Q: What surface does the binder cover on this target, an X8 domain-containing protein from asterids? The design is a 93-residue minibinder.

Target: MANSSFYFLGFLVCLFVCSSCQASGKTWCVAQTAAPDDKLQAFLIATCERYNCKAIMPGGPCYQPANIHNHASYALDIAYRGTGVCNPDVGTPTITDPSFGSCHYP

Starting binder: MEEEIREVMELLRSEKPSDPFEARFMLMGLYFLAVEAYRRRHGREPSEEQLERLRRAKEDIREEMRRYARDPNATYEAMERAVEAILRRYGLI

Predicted complex (target, then binder):
């Protein structure tokens, strides 16, 4: 039995398993691009009454850009972590980490 | 707690958003910012009495911001004064 054949098969299995683990990894919730502002506003108020929204307040790492879509998108992910539900009215799940700069989506 | 609330109010004023909804939203978030500032400075939770005063203020601030949401002439300065009055009523500033 050749050790190099065993290494090639083991190496390929490791790469495939690593890719599968990454593909089955964490998901986030983000705002739908076309979500109406009034629905995002209502969601943001309700969510930040229950969850800590410090990150999207002035001085927080997710405050800029200061607009309703950016802030509600972060709040959707907070609520997703807390409830397991990505609100389907205004949110959509993603496997792509939506974090940017110093803003880290939980 | 007074010091932390003053810091938060100054931060909100300096970062004052032009959008009326964002302005009201930031003022309603004062509770969380004040508690977090307290934790940072003191390394512990605020007392139960301080938290109860903050909760009562939070409820009154939320109701006041609902009233301002119906006022098309509301200015940030008017809303800030109303929030400060609520905070003084509860002995927080």
């Amino acid at each position: 039995m050749a050790n190099s054949s065993f290494y090639f098969l083991g190496f390929l299995v490791c790469l495939f398993v690593c890719s599968s683990c990454q593909a089955s990894g964490k998901t986030w919730c983000v705002a739908q691009t076309a979500a109406p502002d009034d629905k995002l506003q209502a969601f943001l108020i309700a969510t930040c009454e229950r969850y800590n929204c410090k990150a999207i307040m002035p001085g927080g790492p997710c405050y800029q850009p200061a607009n309703i879509h950016n802030h509600a998108s972060y709040a959707l992910d907070i609520a997703y972590r807390g409830t397991g539900v990505c609100n389907p009215d205004v949110g959509t799940p993603t496997i792509t980490d939506p974090s940017f700069g110093s803003c880290h989506y939980p | 707690m007074e010091e932390e609330i003053r810091e938060v109010m100054e931060l909100l004023r300096s970062e004052k958003p032009s959008d009326p909804f964002e302005a009201r939203f930031m003022l309603m978030g004062l509770y969380f910012l004040a508690v977090e500032a307290y934790r940072r400075r003191h390394g512990r939770e605020p007392s139960e009495e301080q938290l109860e005063r903050l909760r009562r203020a939070k409820e009154d601030i939320r109701e006041e911001m609902r009233r301002y949401a119906r006022d098309p002439n509301a200015t940030y300065e008017a809303m800030e004064r109303a929030v400060e009055a609520i905070l003084r009523r509860y002995g927080l500033i």

A: It covers a patch of helices and loops. The target's L44, I45, C48, I56, M57, P58 and I68 form a largely nonpolar surface, accompanied by polar E49, K54 and H71. The binder lays its second helix across this patch, while its first helix reaches the target loop around P58 and its third makes a salt bridge to E49. All structures and binding outcomes here are computed rather than measured.

Q: How does the variant with F to N at position 25 rate: better, worse or a tie?

A: Far worse, by prediction. The binder's F25, in the second helix, rests against target L44, C48, I56 and M57. Asparagine is smaller and polar, so it probably cannot fill that nonpolar site. The variant has no reliable placement on the target, and the starting design remains the running best.

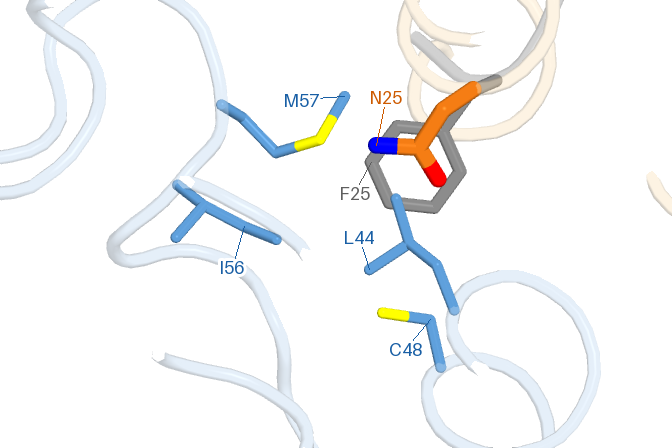
F to N at position 25, with the old side chain gray, the new one orange and target L44, C48, I56 and M57 blue. Each close-up shows one of several predicted models, with close polar atoms joined by dashes; the text counts only contacts that most of the models share.

Q: Is a variant combining L to A at position 12, F to I at position 25 and F to H at position 32 a poorer binder?

A: Yes, it is predicted to be much poorer, with no trustworthy pose. Beforehand, the binder's L12 in the first helix touches target P58, while its F32 in the second only grazes the surface. Shrinking positions 12 and 25 plausibly removes nonpolar contact, but the blame cannot be divided among the three edits.

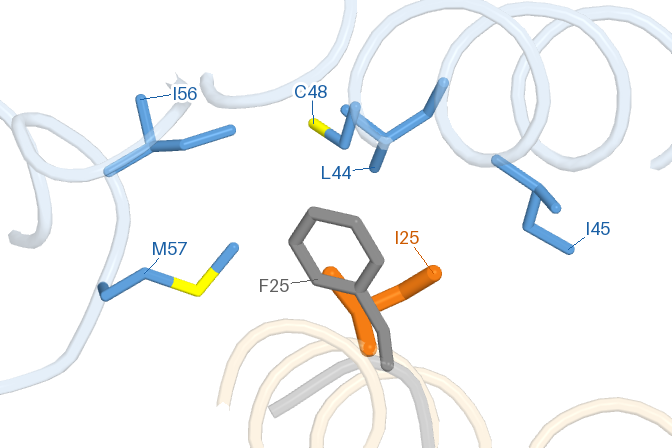
F to I at position 25, with target L44, I45, C48, I56 and M57.

Q: Does L to V at position 33 give better affinity than the running best has?

A: No, predicted affinity is about equal. Valine, like leucine, reaches target M57 from the second helix, so a smaller nonpolar group seems sufficient. The binder's E15 loses contact with target P58, and the edit is not kept.

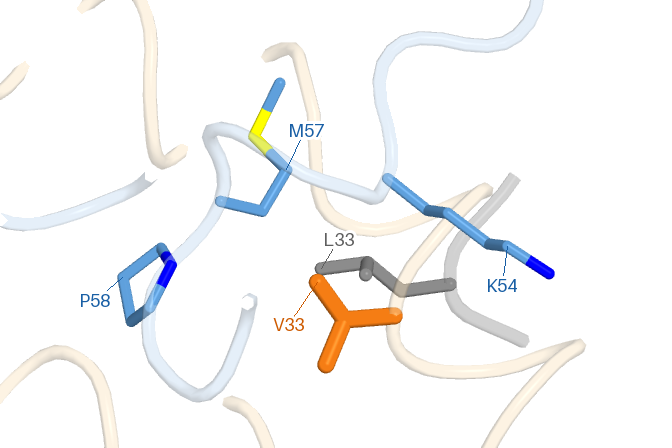
L to V at position 33, with target K54, M57 and P58.

Q: Does F to K at position 25 compromise recognition of the target?

A: Yes, modelled recognition suffers. Lysine still lies against target L44 and M57, and it hydrogen-bonds to H71 and the backbone of I56, but the packing against C48 and I56 is gone. The binder's L11 and L12 also leave target P58, and its E15 loses a backbone hydrogen bond to target Y63. The new bonds apparently do not repay those losses.

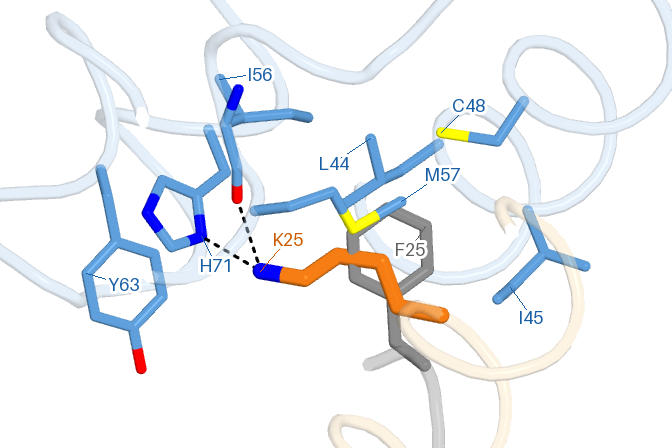
F to K at position 25, with target L44, C48, I56, M57 and H71.

Q: After F to M at position 25, does the design bind more or less avidly?

A: Less avidly, the prediction suggests. Methionine is nonpolar, but its flexible chain may cover target L44, C48, I56 and M57 less well than a broad, rigid ring. The variant's pose is too uncertain to check that idea.

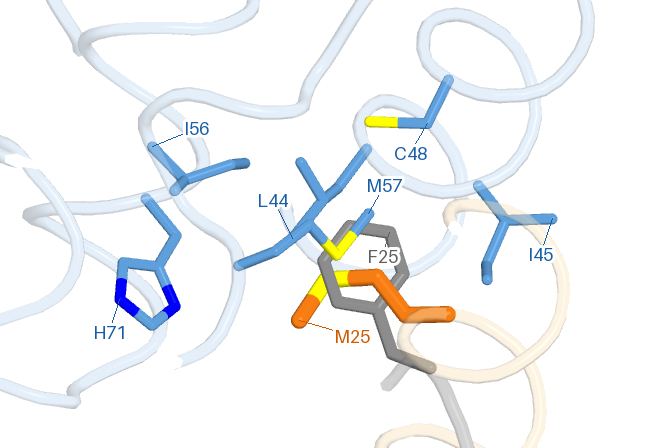
F to M at position 25, with target L44, C48, I56 and M57.

Q: Does P to R at position 20 make a better or a worse binder?

A: A far worse one, as computed. The binder's P20 has no lasting target contact and the variant has no dependable pose, so contacts do not explain this. Proline often suits the start of a helix, and here it might help position the second helix.

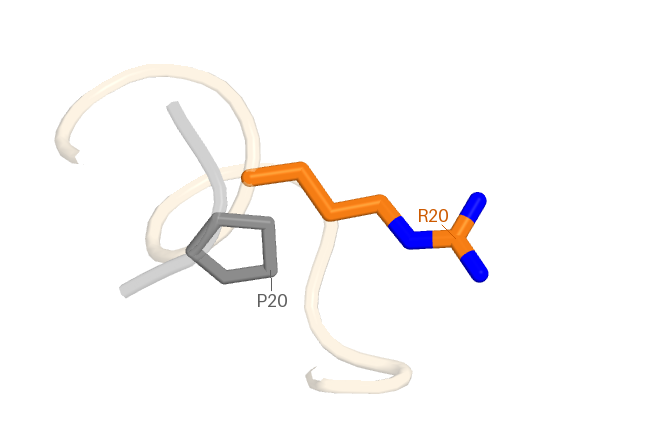
P to R at position 20, with no target residue close enough to be drawn.

Q: Better, worse or a tie for F to A at position 25?

A: Worse, by a large predicted margin. Alanine leaves only a methyl group where the ring meets target L44, C48, I56 and M57. That probably leaves the site unfilled, and no clear binding arrangement emerges.

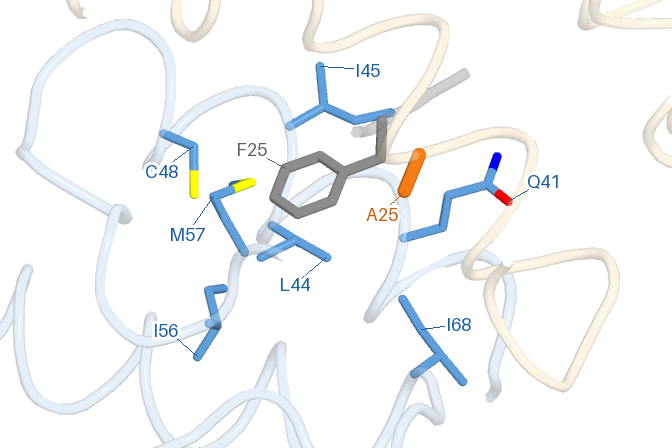
F to A at position 25, with target L44, I45, C48, I56 and M57.

Q: Is the variant with E to Y at position 15 a poorer binder than the running best?

A: No, it is predicted to be equivalent. From the first helix, tyrosine keeps the contact with target P58, leans on Y63 and hydrogen-bonds to the backbone of G59, but the backbone bond to Y63 disappears. Elsewhere a contact with target E49 appears, while losses include the hydrogen bond from binder E22 to target H71. These changes seem to cancel, and glutamate stays.

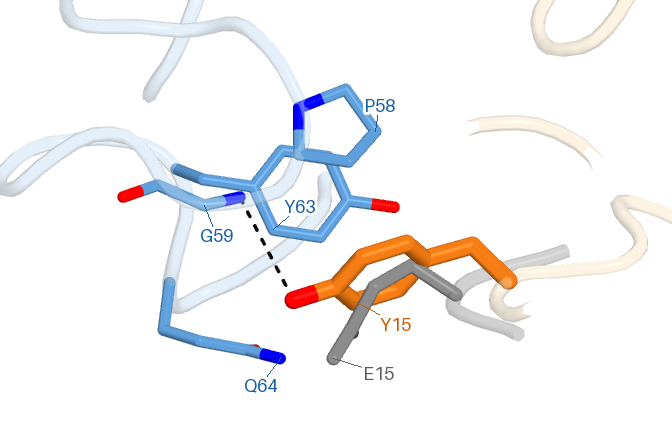
E to Y at position 15, with target P58, G59, Y63 and Q64.

Q: Does F to R at position 25 improve affinity?

A: No, expected affinity is much poorer, and the binder finds no convincing placement. Arginine has bulk, but it brings a charge that is probably costly to bury among target L44, C48, I56 and M57.

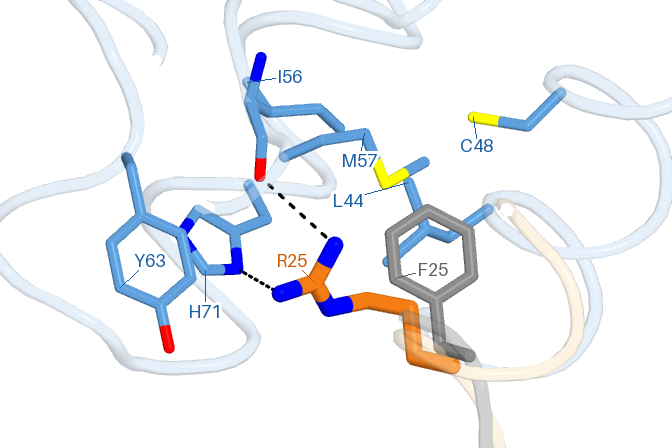
F to R at position 25, with target L44, C48, I56, M57 and H71.

Q: Does F to Q at position 32 compromise recognition?

A: No, predicted recognition improves. Phenylalanine only brushes target C48, E49, Y51 and N52, whereas glutamine hydrogen-bonds to the backbone of C48, Y51 and C53 and rests against N52. An amide can both donate and accept hydrogen bonds, which likely suits the backbone exposed where the target's helix gives way to a loop. Although binder E15 loses its backbone bond to target Y63, this variant becomes the running best.

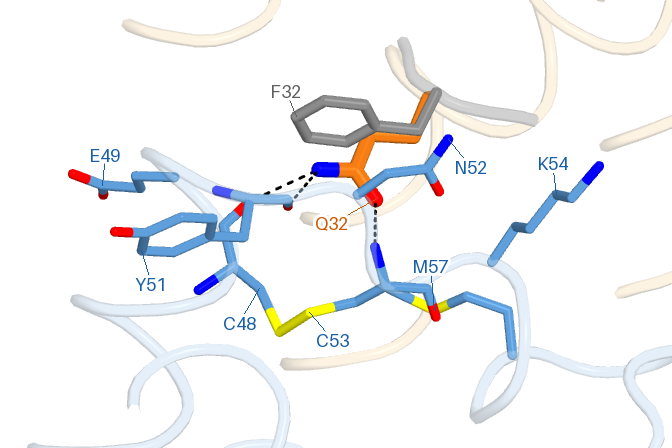
F to Q at position 32, with target C48, Y51, N52 and C53.

Q: With M to A at position 26, is binding more or less avid?

A: Far more avid, according to the prediction. Methionine reaches from the second helix to target M57, P58 and Y63, while alanine touches only P58. However, binder L11 now meets target G59, binder E22 meets target A66, and binder E15 regains its backbone bond to target Y63, though binder F25 loses target M57. Removing bulk may let the target loop settle against the binder. The edit joins Q32 in the running best.

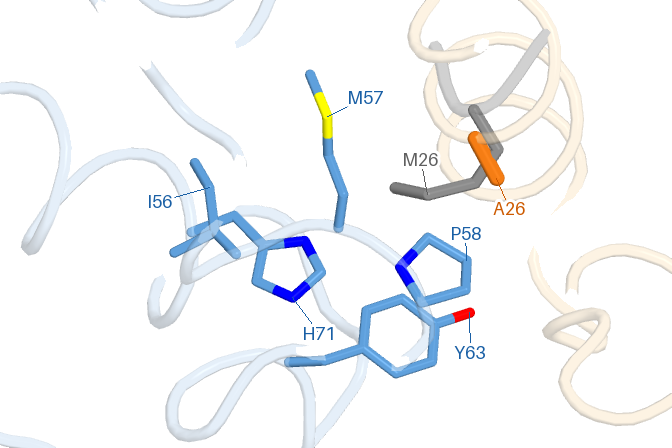
M to A at position 26, with target M57, P58 and Y63.

Q: Do F to Y at position 21, E to Q at position 22 and F to M at position 25 together make a better or a worse binder?

A: A much worse one is predicted, without a reliable pose. In the running best's second helix, F21 lies against target Q41, L44, I45 and I68, and binder E22 hydrogen-bonds to target H71 and the backbone of I68. Methionine at position 25 is unfavorable alone in the starting design, so it may contribute, but the effects of the added hydroxyl and the lost charge cannot be separated.

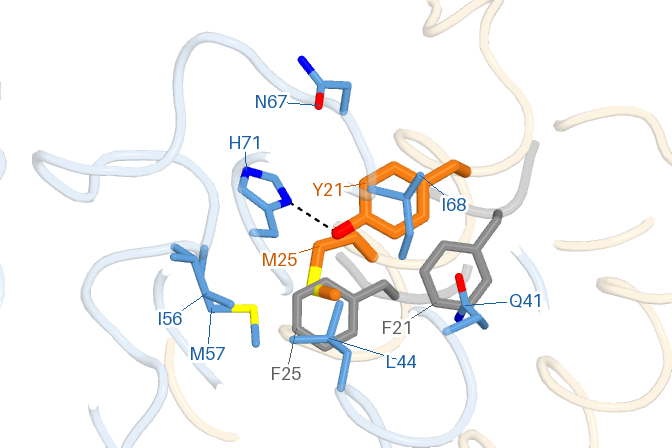
F to Y at position 21 and F to M at position 25, with target Q41, L44, I56, M57 and I68.

Q: How does R to K at position 70 rate: better, worse or a tie?

A: A predicted tie. This third-helix position stays positively charged, and neither side chain consistently touches the target. Arginine is retained.

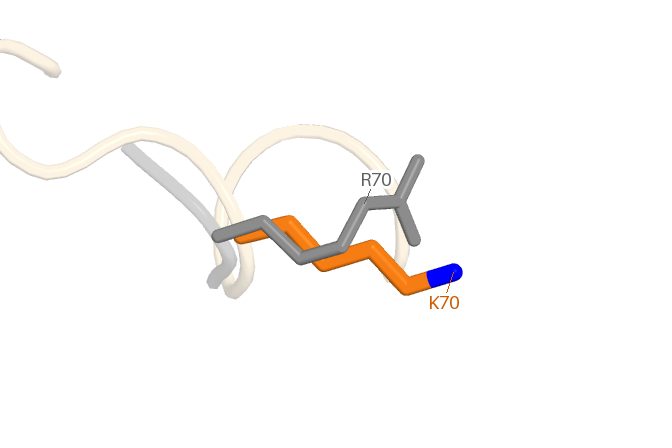
R to K at position 70, with no target residue near enough to be shown.

Q: Is the variant with I to L at position 93 a poorer binder?

A: No, it is modelled as equivalent. The binder's terminal residue makes no persistent target contact in either form. A hydrogen bond appears between binder Q32 and the backbone of target K54, without evident benefit, and the edit is dropped.

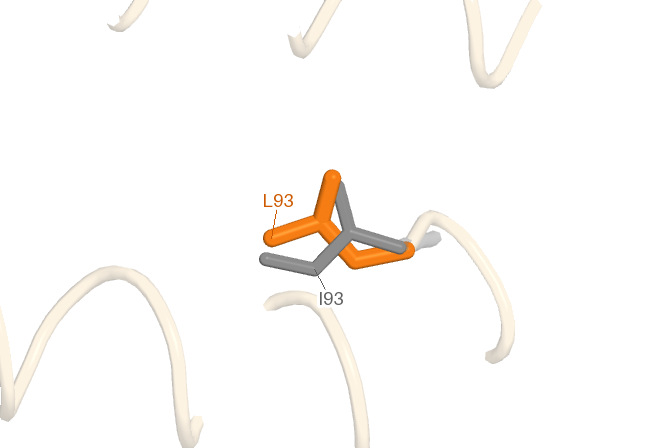
I to L at position 93, with no target residue close enough to be drawn.

Q: Does M to L at position 28 give better affinity?

A: Yes, computed affinity is better, and the edit is carried forward. Methionine sits against target I45, which leucine hardly reaches, so the contacts do not account for the gain. Leucine favors helices and is less flexible, which might steady the second helix.

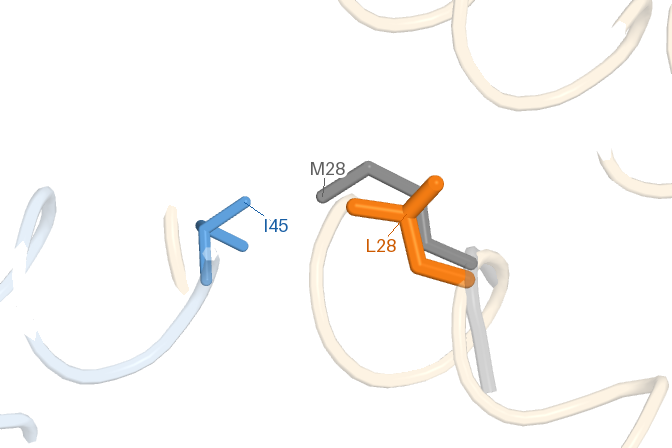
M to L at position 28, with target I45.

Q: Do L to I at position 12, S to D at position 18 and Y to F at position 76 together compromise recognition?

A: No, recognition is predicted to improve, and all three enter the running best. Isoleucine keeps leucine's contact with target P58. Binder positions 18, in a loop, and 76, in the fourth helix, have no regular target contact before or after. The binder's P17 newly meets target A66, perhaps through a small loop adjustment, but no single edit can take the credit.

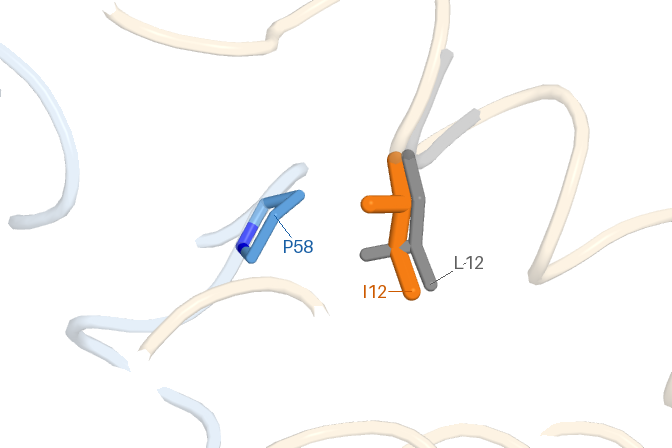
L to I at position 12, with target P58.

Q: After L to K at position 33, does the design bind more or less avidly?

A: Much less avidly, as modelled, so leucine stays. Lysine still touches target M57, adds contact with K54 and hydrogen-bonds to the backbone of P58. Binder F25 regains target M57, while binder P17 loses target A66. A positive charge beside the target's nonpolar M57 and positive K54 probably costs more than the added contacts provide.

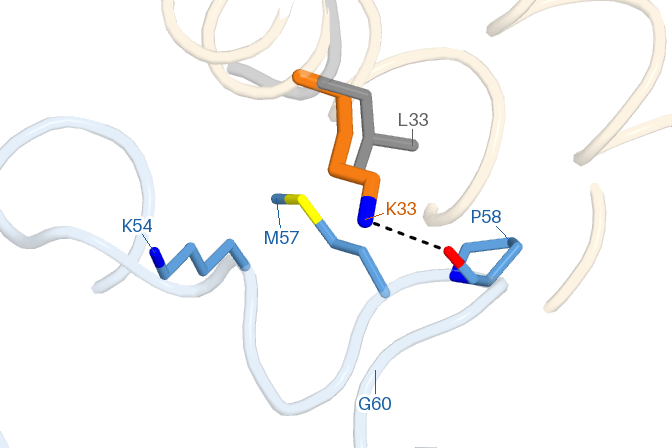
L to K at position 33, with target K54, M57, P58 and G60.

Q: Is the binder better or worse with F to W at position 21, Q to R at position 32 and E to Q at position 36?

A: Far worse in the prediction, and none is kept. Tryptophan lacks phenylalanine's contact with target I45. Arginine keeps the hydrogen bond to the backbone of target C48 but loses those to Y51 and C53. At binder position 36, neutral glutamine only skims target N52 and K54, where glutamate offers K54 an opposite charge. Any of these losses could contribute.

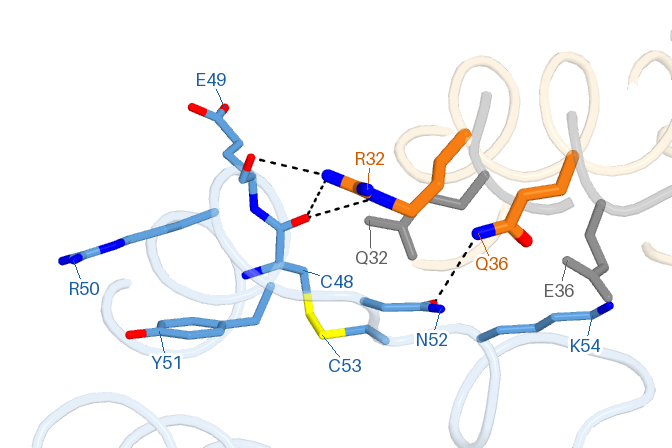
Q to R at position 32 and E to Q at position 36, with target C48, Y51, N52, C53 and K54.

Q: Which design is best overall?

A: It is the one with L to I at position 12, S to D at position 18, M to A at position 26, M to L at position 28, F to Q at position 32 and Y to F at position 76. It is predicted to bind far better than the starting design, and its interface is modelled with confidence.

Final binder: MEEEIREVMELIRSEKPDDPFEARFALLGLYQLAVEAYRRRHGREPSEEQLERLRRAKEDIREEMRRYARDPNATFEAMERAVEAILRRYGLI

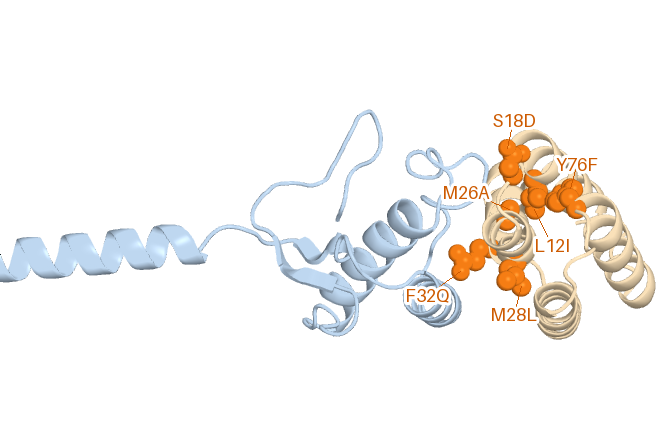
The final complex, with the target pale blue, the binder pale orange and side chains that differ from the start as orange spheres.

Q: What does this target want from a binder?

A: The predictions favor phenylalanine at binder position 25, against target L44, C48 and I56, since every replacement tried fares worse. They also favor small alanine at position 26 beside target P58, glutamine at 32 to bond with the target's backbone, and nonpolar leucine or valine at 33 against target M57. Leucine is preferred to methionine at 28, for unclear reasons.

Around these, the binder's F21 covers target L44, I45 and I68, its E22 bonds to target H71, and its E36 meets target K54, though none of the three is edited alone. Binder L11, I12 and E15 hold the target loop around P58, and binder K58 and R62 form salt bridges with target E49.

The predictions disfavor losing the ring at binder position 25, placing lysine at 33 or exchanging proline for arginine at 20. Extra contacts alone do not ensure a better predicted binder: each side chain's size and polarity appear to need to suit the part of the target it faces.